Mutating a minibinder against pyrrolidone-carboxylate peptidase

The target is pyrrolidone-carboxylate peptidase from a Pseudobdellovibrionaceae bacterium.

Target sequence: MAKIILTGFKPFMGDLTNPSEIICSSVSSPHLIAQVLPVDFNQAFLDLKKTIELEKPDHVIMLGLASGRDRISLEKVALNWNESKYPDEAGNCVNRSKINPANEPLALMTSFPINELQDFLDKKKYPVQMSFSAGTYVCNNLYYKVLTEFPELKSIFIHVPYFTEVNQEMQINLIKDVLVFCSLR

Starting binder sequence: QESFDELFRRALKALEKRGGAKASEADEDEIIERAFAALAELLERGDSYEEAMDEFLRQFEEFLRSQ

Backbone model:
């Protein structure tokens, strides 16, 4: 059975809850490592990197909240760019800078079989779509760093909407099916 | 307002359709890389990410209409 890390993020920006944390904490299986990460430009990756190095997973599935979306987004691209008007939970601000200055391309695409995943989830009638912009805040920063430092891993970032847009049971079931998809690969 | 992702996705599909022969995943990936290279040039002008994305999408729509 494939070993999978599933991550979510703590609440931030005045929210009392974060759907990605709730989903991450609601799923369990024998070879799943669930980890809730801080909303922190530096610490999120450091925490996840430790878990990756310890557990040596086959897949990394990263969840984060995307306010303003009405469906689940499968992120094809991580951007080599930080830009945020808002600090992270530790008060760090980033503006108009490359995440890794040594890398020339702006876009880094996942090697995760994302087209097959979208087809698999579409057949199950989940409200999913492919996305090409994970933003320029903590979620994108984490995604870019994971893809850059662990190119051999099948890693994907999935942005999830508020439970008022797609109900909690549907989102949890969707993520369980993502885990099934990964176990068959 | 239509999301940037929706517009970008529509624009990429339209460009892919007009590209002619069968497009592989590698061909799609190259199209995406070239699109983000264009976006990178707009970012270097000093505009915010949102402003660069708006201008990129405007230029991309014009390109598609000119085809």
């Amino acid at each position: 059975m494939a070993k999978i890390i599933l991550t979510g993020f703590k609440p931030f920006m005045g929210d009392l809850t974060n759907p990605s944390e709730i989903i991450c904490s609601s799923v369990s299986s024998p070879h799943l490592i669930a980890q809730v990460l801080p909303v922190d430009f530096n610490q999120a990756f450091l925490d996840l990197k430790k878990t990756i190095e310890l557990e040596k997973p086959d897949h990394v599935i990263m969840l984060g909240l995307a306010s303003g979306r009405d469906r689940i987004s499968l992120e094809k691209v991580a951007l080599n760019w930080n830009e945020s008007k808002y600090p992270d939970e530790a008060g760090n601000c980033v503006n108009r800078s490359k995440i890794n200055p040594a890398n020339e391309p702006l876009a880094l695409m996942t090697s995760f079989p994302i087209n097959e995943l979208q087809d698999f989830l579409d057949k199950k009638k989940y409200p999913v779509q492919m996305s090409f912009s994970a933003g320029t805040y903590v979620c994108n920063n984490l995604y870019y760093k994971v893809l850059t430092e662990f190119p051999e891993l099948k890693s994907i970032f999935i942005h999830v909407p508020y439970f008022t847009e797609v109900n909690q049971e549907m989102q949890i079931n969707l993520i369980k099916d993502v885990l099934v998809f990964c176990s068959l690969r | 307002q239509e999301s940037f992702d929706e517009l970008f996705r529509r624009a990429l599909k339209a460009l892919e359709k007009r590209g002619g022969a069968k497009a592989s995943e590698a061909d799609e990936d190259e199209i995406i890389e070239r699109a983000f290279a264009a976006l990178a040039e707009l970012l270097e002008r000093g505009d915010s990410y949102e402003e660069a994305m708006d201008e990129f999408l405007r230029q991309f729509e014009e390109f598609l209409r000119s085809q």

Every structure and outcome here is a computational prediction, with nothing measured by experiment.

Is it beneficial, detrimental or neutral to mutate the starting binder's glutamate 25 to lysine, glutamate 28 to leucine and glutamate 33 to threonine?

Result: Predicted to be roughly neutral, so the starting design remains the parent, the base for further mutations. All three sit on the binder's second helix. Position 25 loses its hydrogen bond to target Asn115 and position 33 eases away from target Met109, while Leu28 reaches target Phe132. That hydrophobic gain may offset the losses.

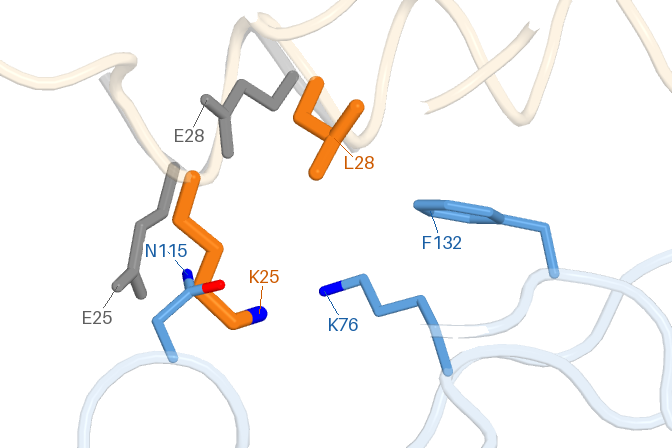
Glutamate 25 to lysine and glutamate 28 to leucine near target Lys76, Asn115 and Phe132, with old side chains gray, new ones orange and the target blue. In every panel, a dashed line is a polar contact in that particular model; a bond that most other predictions lack is treated as absent in the text.

How does binding respond to mutating leucine 12 to phenylalanine, aspartate 29 to threonine and alanine 40 to leucine?

Result: Predicted binding is essentially unaffected, and the parent stays. Positions 12 and 40 still touch target Phe132 and Leu106, respectively. Thr29 keeps contact with target Met109 but gives up the salt bridge to target Lys76, which appears dispensable in this combination.

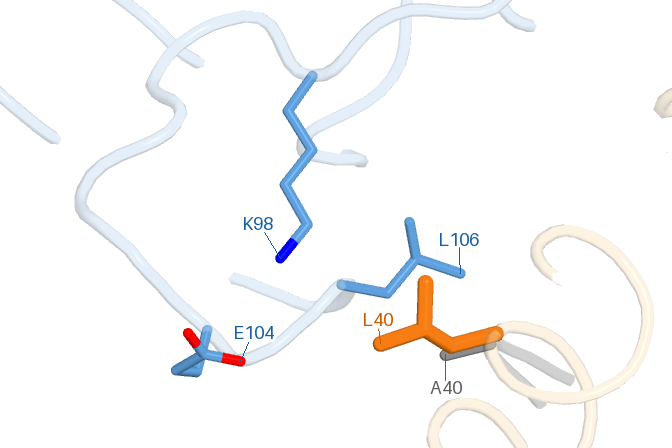
Alanine 40 to leucine, with target Lys98, Glu104 and Leu106.

What should we expect from phenylalanine 36 to tryptophan with leucine 43 to glutamate?

Result: Expected to diminish binding sharply, so the candidate is dropped. No reliable bound structure emerges. In the parent's second helix, Phe36 rests against target Val77, Leu79 and Ala107, and Leu43 against target Trp81 and Leu106. A larger ring may not fit, and a charge is costly to bury, so either mutation could be responsible.

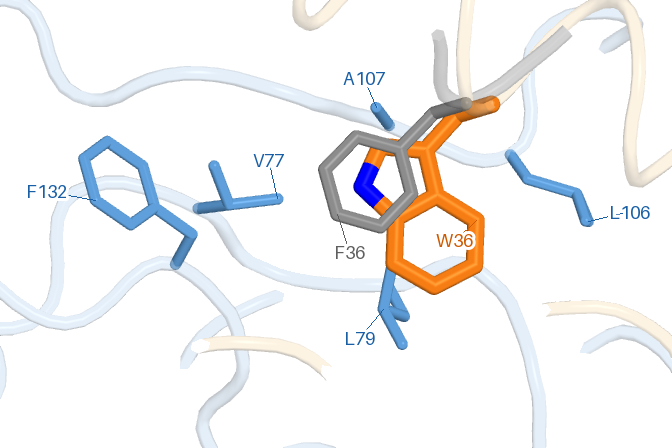
Phenylalanine 36 to tryptophan, with target Val77, Leu79, Leu106, Ala107 and Phe132.

Suppose we mutate phenylalanine 8 to methionine and glutamate 33 to alanine. What happens to binding?

Result: Predicted binding increases, and this candidate becomes the parent. Met8, on the first helix, keeps the contact with target Phe132, while Ala33 only grazes target Met109. Binder Asp5 gains a hydrogen bond to target Ser133. Flexible methionine may help the helix settle, though the two mutations cannot be separated.

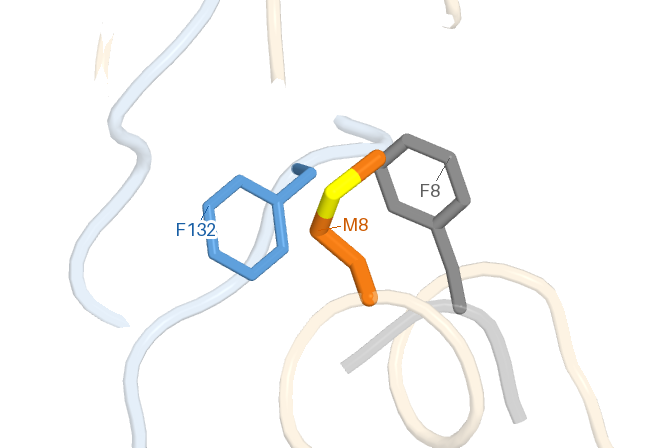
Phenylalanine 8 to methionine beside target Phe132.

Which label fits leucine 39 to phenylalanine, alanine 40 to glycine and tyrosine 49 to phenylalanine: beneficial, detrimental or neutral?

Result: About neutral in the prediction, leaving the parent in place. Phe39 retains the contact with target Leu106, which Gly40 largely surrenders. On the third helix, Phe49 keeps tyrosine's contacts with target Leu79 and Thr136 and adds packing against Trp81 and Glu83. These changes may cancel out.

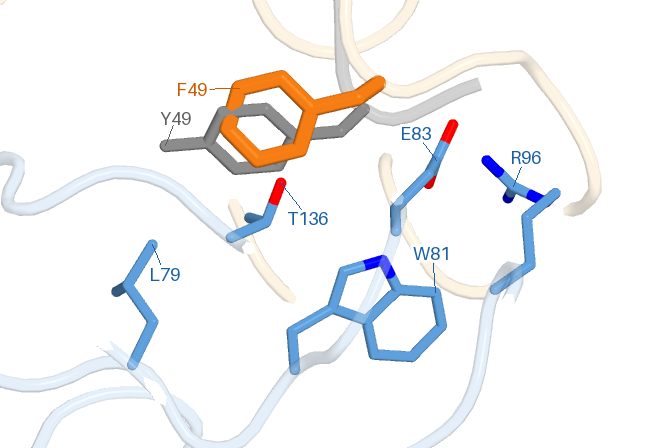
Tyrosine 49 to phenylalanine among target Leu79, Trp81, Glu83, Arg96 and Thr136.

Does binding become more or less favorable with glycine 19 to leucine and alanine 40 to glutamate?

Result: Computed favorability goes up, and both mutations carry forward. Glu40 still touches target Leu106, but now also hydrogen bonds to its backbone and forms a salt bridge with target Lys98. Binder Gly46 gains a backbone hydrogen bond to target Arg96. The charge pairing is a plausible explanation, although Leu19, which makes no lasting target contact, might help by stabilizing the first helix.

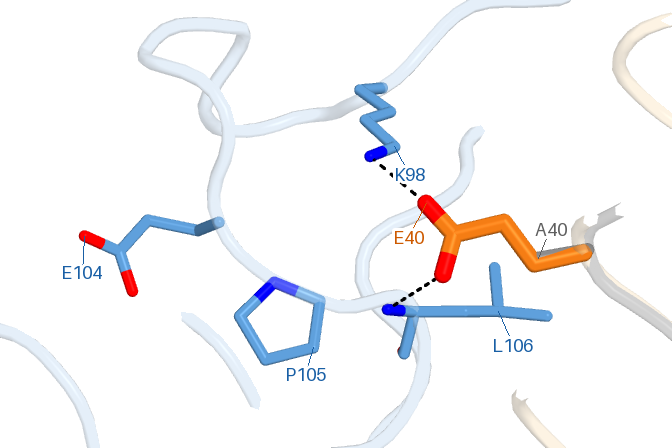
Alanine 40 to glutamate, with target Lys98, Glu104, Pro105 and Leu106.

In short, what is the expected effect of aspartate 47 to glycine with tyrosine 49 to phenylalanine?

Result: Expected to have little effect, so the parent is kept. Loop residue 47 bonds to target Arg96 through its backbone, which glycine can also do, and Phe49 reproduces tyrosine's contacts. Elsewhere, binder Arg9 gains a hydrogen bond to target Gln129, while other contacts lapse, including binder Lys22's salt bridge to target Asp119.

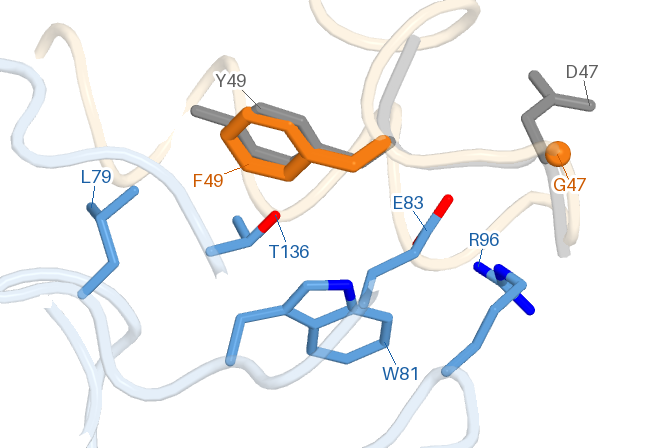
Tyrosine 49 to phenylalanine and aspartate 47 to glycine, with target Leu79, Trp81, Glu83, Arg96 and Thr136.

If we introduce glutamate 25 to arginine and tyrosine 49 to lysine, what happens?

Result: Predicted binding decreases greatly, and neither mutation is kept. In this parent Glu25 pairs with target Lys76. Arg25 puts a like charge there, though it hydrogen bonds to the backbone of target Thr110 and Phe112. Lys49 loses the ring's contacts with target Leu79, Trp81 and Thr136. Since the first candidate tolerated a positive charge at 25, the missing ring is the likelier cause.

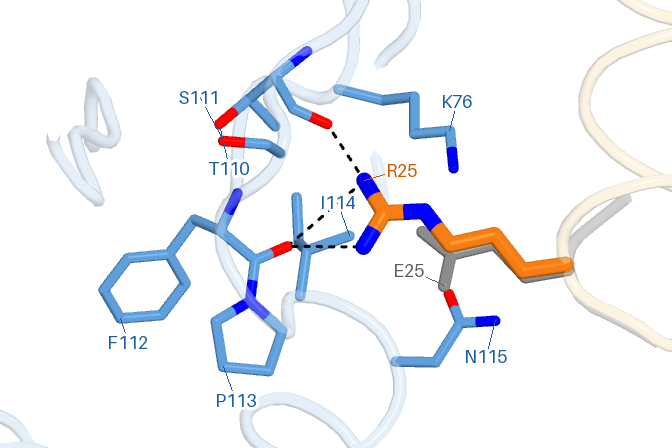
Glutamate 25 to arginine, with target Lys76 and the stretch from Thr110 to Asn115.

Are leucine 12 to valine, lysine 22 to leucine and glutamate 25 to tyrosine together beneficial, detrimental or neutral?

Result: Predicted to be detrimental, so the parent stands. Shorter Val12 no longer reaches target Phe132, and positions 22 and 25 lose their salt bridges to target Asp119 and Lys76. Binder Asp5 also lets go of target Ser133. The losses probably add up.

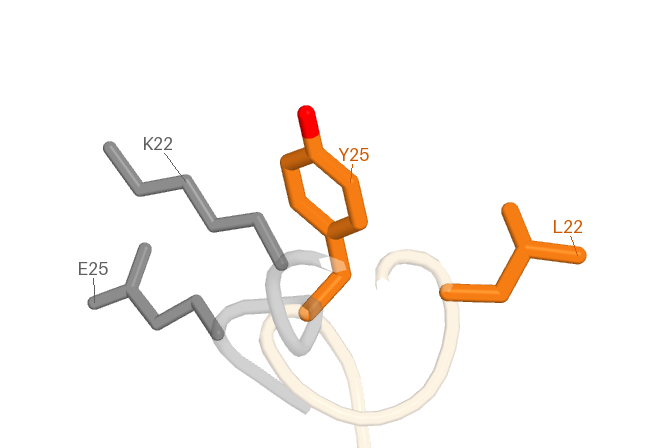
Glutamate 25 to tyrosine and lysine 22 to leucine, with the old binder laid onto the new pose and no target residue near enough to draw.

How is the favorability of binding affected by glutamate 2 to proline, aspartate 27 to glutamate and tyrosine 49 to phenylalanine?

Result: It goes up in the model, giving a new parent. The contacts do not explain why. Positions 2 and 27 make no lasting target contact, and Phe49 keeps tyrosine's partners, including the backbone hydrogen bond to target Glu83. Proline near the start of a helix and glutamate within one might steady the binder's fold.

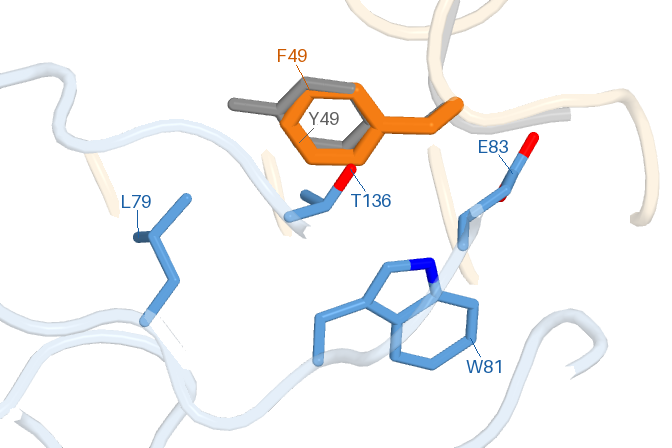
Tyrosine 49 to phenylalanine, with target Leu79, Trp81, Glu83 and Thr136.

What is the short answer for leucine 12 to phenylalanine with glutamate 51 to alanine?

Result: Expected to make little difference, and the parent is unchanged. Phe12 touches target Phe132 as leucine did, while binder Phe36 loses contact with that ring. Position 51 stays clear of the target. As in the second candidate, extra bulk at 12 brings no evident benefit.

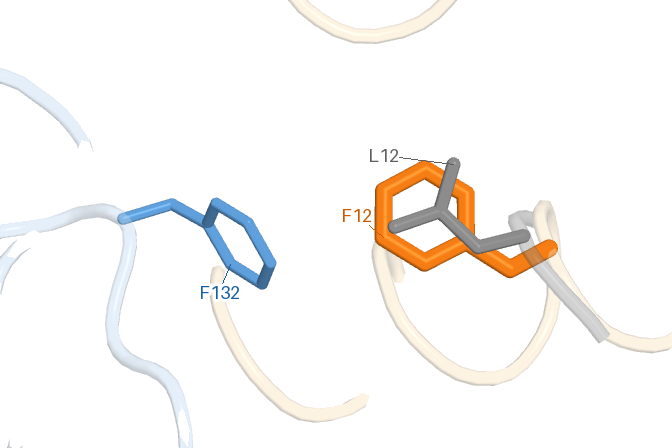
Leucine 12 to phenylalanine beside target Phe132.

Say we mutate phenylalanine 4 to isoleucine, aspartate 5 to glutamate and glutamate 25 to isoleucine. Where does binding go?

Result: Modelled binding increases, and this candidate becomes the parent. Ile4 keeps the contact with target Phe132. The longer Glu5 now lies against that ring too, retaining hydrogen bonds to its backbone and to target Ser131 while dropping the one to Ser133. Binder Leu12 leaves Phe132, and Ile25 gives up the salt bridge to target Lys76. A better fit at the start of the first helix may outweigh these losses.

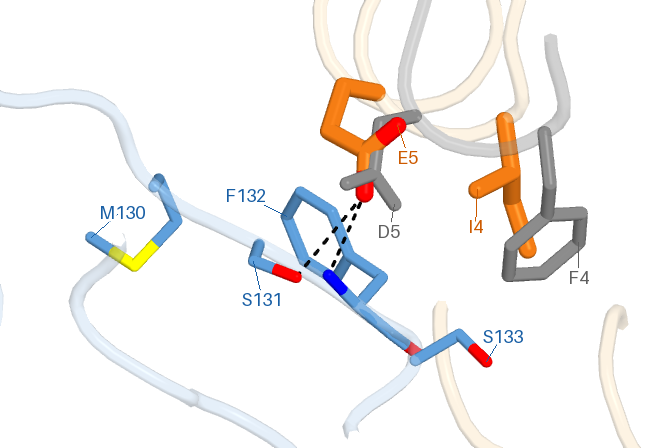
Aspartate 5 to glutamate and phenylalanine 4 to isoleucine, with target Met130, Ser131, Phe132 and Ser133.

How would we label phenylalanine 36 to tyrosine with leucine 43 to lysine?

Result: Predicted to be strongly detrimental, so the candidate is discarded. The model cannot place the binder reliably. The parent's Phe36 sits among target Val77, Leu79, Leu106, Ala107 and Phe132, where a hydroxyl may lack a partner. Lys43 would bring a charge to target Trp81 and Leu106, near positive Arg96. Again, either position could be responsible.

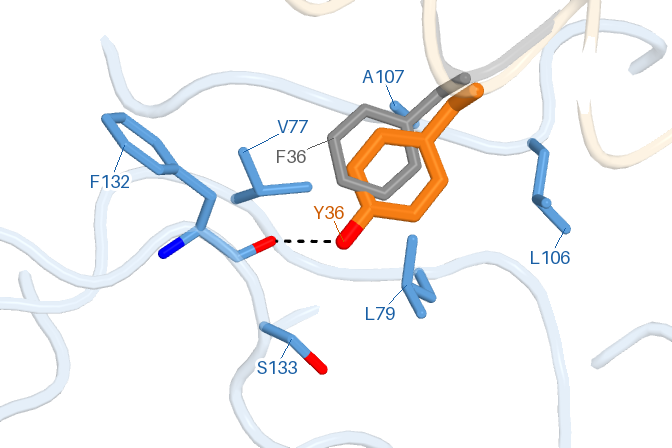
Phenylalanine 36 to tyrosine, with target Val77, Leu79, Leu106, Ala107, Phe132 and Ser133.

What do glutamate 40 to proline and phenylalanine 49 to lysine do to the favorability of binding?

Result: It falls steeply in the prediction, and the parent is retained. No trustworthy complex forms. Proline cannot pair with target Lys98 and probably distorts the second helix, while lysine again removes the ring that meets target Leu79 and Trp81.

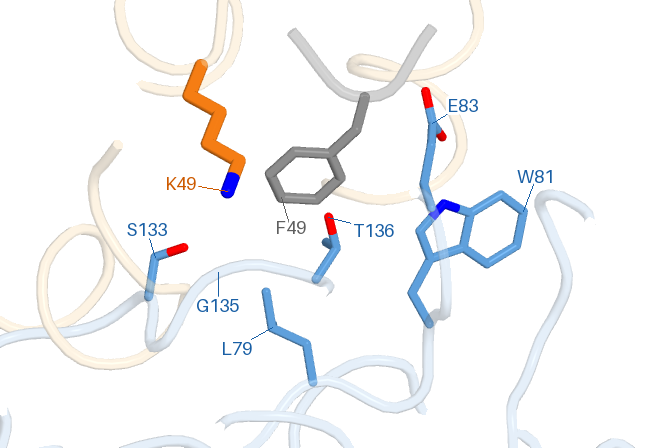
Phenylalanine 49 to lysine, laid onto the earlier design's pose, with target Leu79, Trp81, Glu83, Ser133, Gly135 and Thr136.

What effect should aspartate 29 to isoleucine and leucine 39 to valine have?

Result: Expected to diminish binding greatly, so both are dropped. The binder's placement becomes uncertain. Ile29 cannot form a salt bridge with target Lys76, and Val39 may fall short of target Leu106. Threonine at 29 was tolerated earlier, but Glu25 was then still available to pair with Lys76. Here both acids are gone, which may matter.

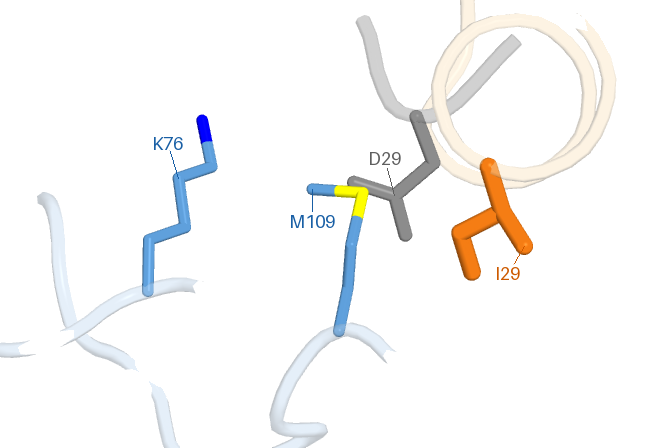
Aspartate 29 to isoleucine, with target Lys76 and Met109.

The best design overall is the twelfth candidate, with a confidently modelled interface and far better predicted binding than the start.

Final binder sequence: QPSIEELMRRALKALEKRLGAKASIAEEDEIIARAFAALEELLERGDSFEEAMDEFLRQFEEFLRSQ

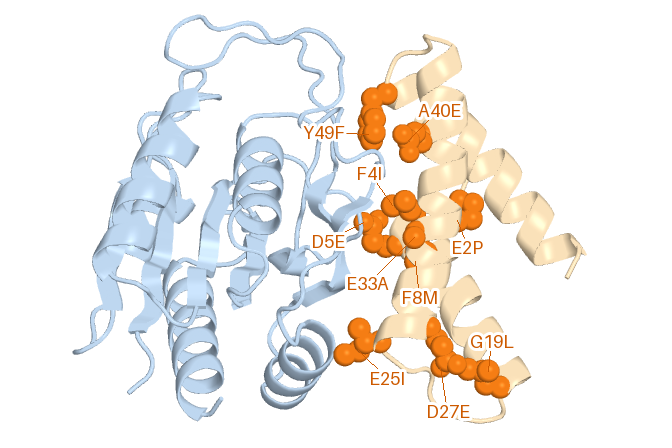
The final complex, with the target pale blue, the binder pale orange and side chains that differ from the start as orange spheres.

For this target, the predictions favor a hydrophobic center. Binder Phe36 covers the target patch around Val77, Leu79 and Ala107, with Leu39 and Leu43 against target Leu106. Binder Ile4, Met8 and Ile32 gather around target Phe132. Position 49 suits an aromatic ring, phenylalanine or tyrosine, against target Leu79, Trp81 and Thr136.

Around that center, they favor acidic side chains: binder Asp29 for target Lys76, Glu40 for target Lys98, and Glu5 for target Ser131. The binder's backbone at 43 and 47 bonds to target Arg96, and at 49 to target Glu83.

Since mutations always came in groups, the warnings apply to combinations. The predictions disfavor a larger or more polar ring at 36 alongside a charge at 43, lysine at 49 paired with arginine at 25 or proline at 40, and isoleucine at 29 with valine at 39.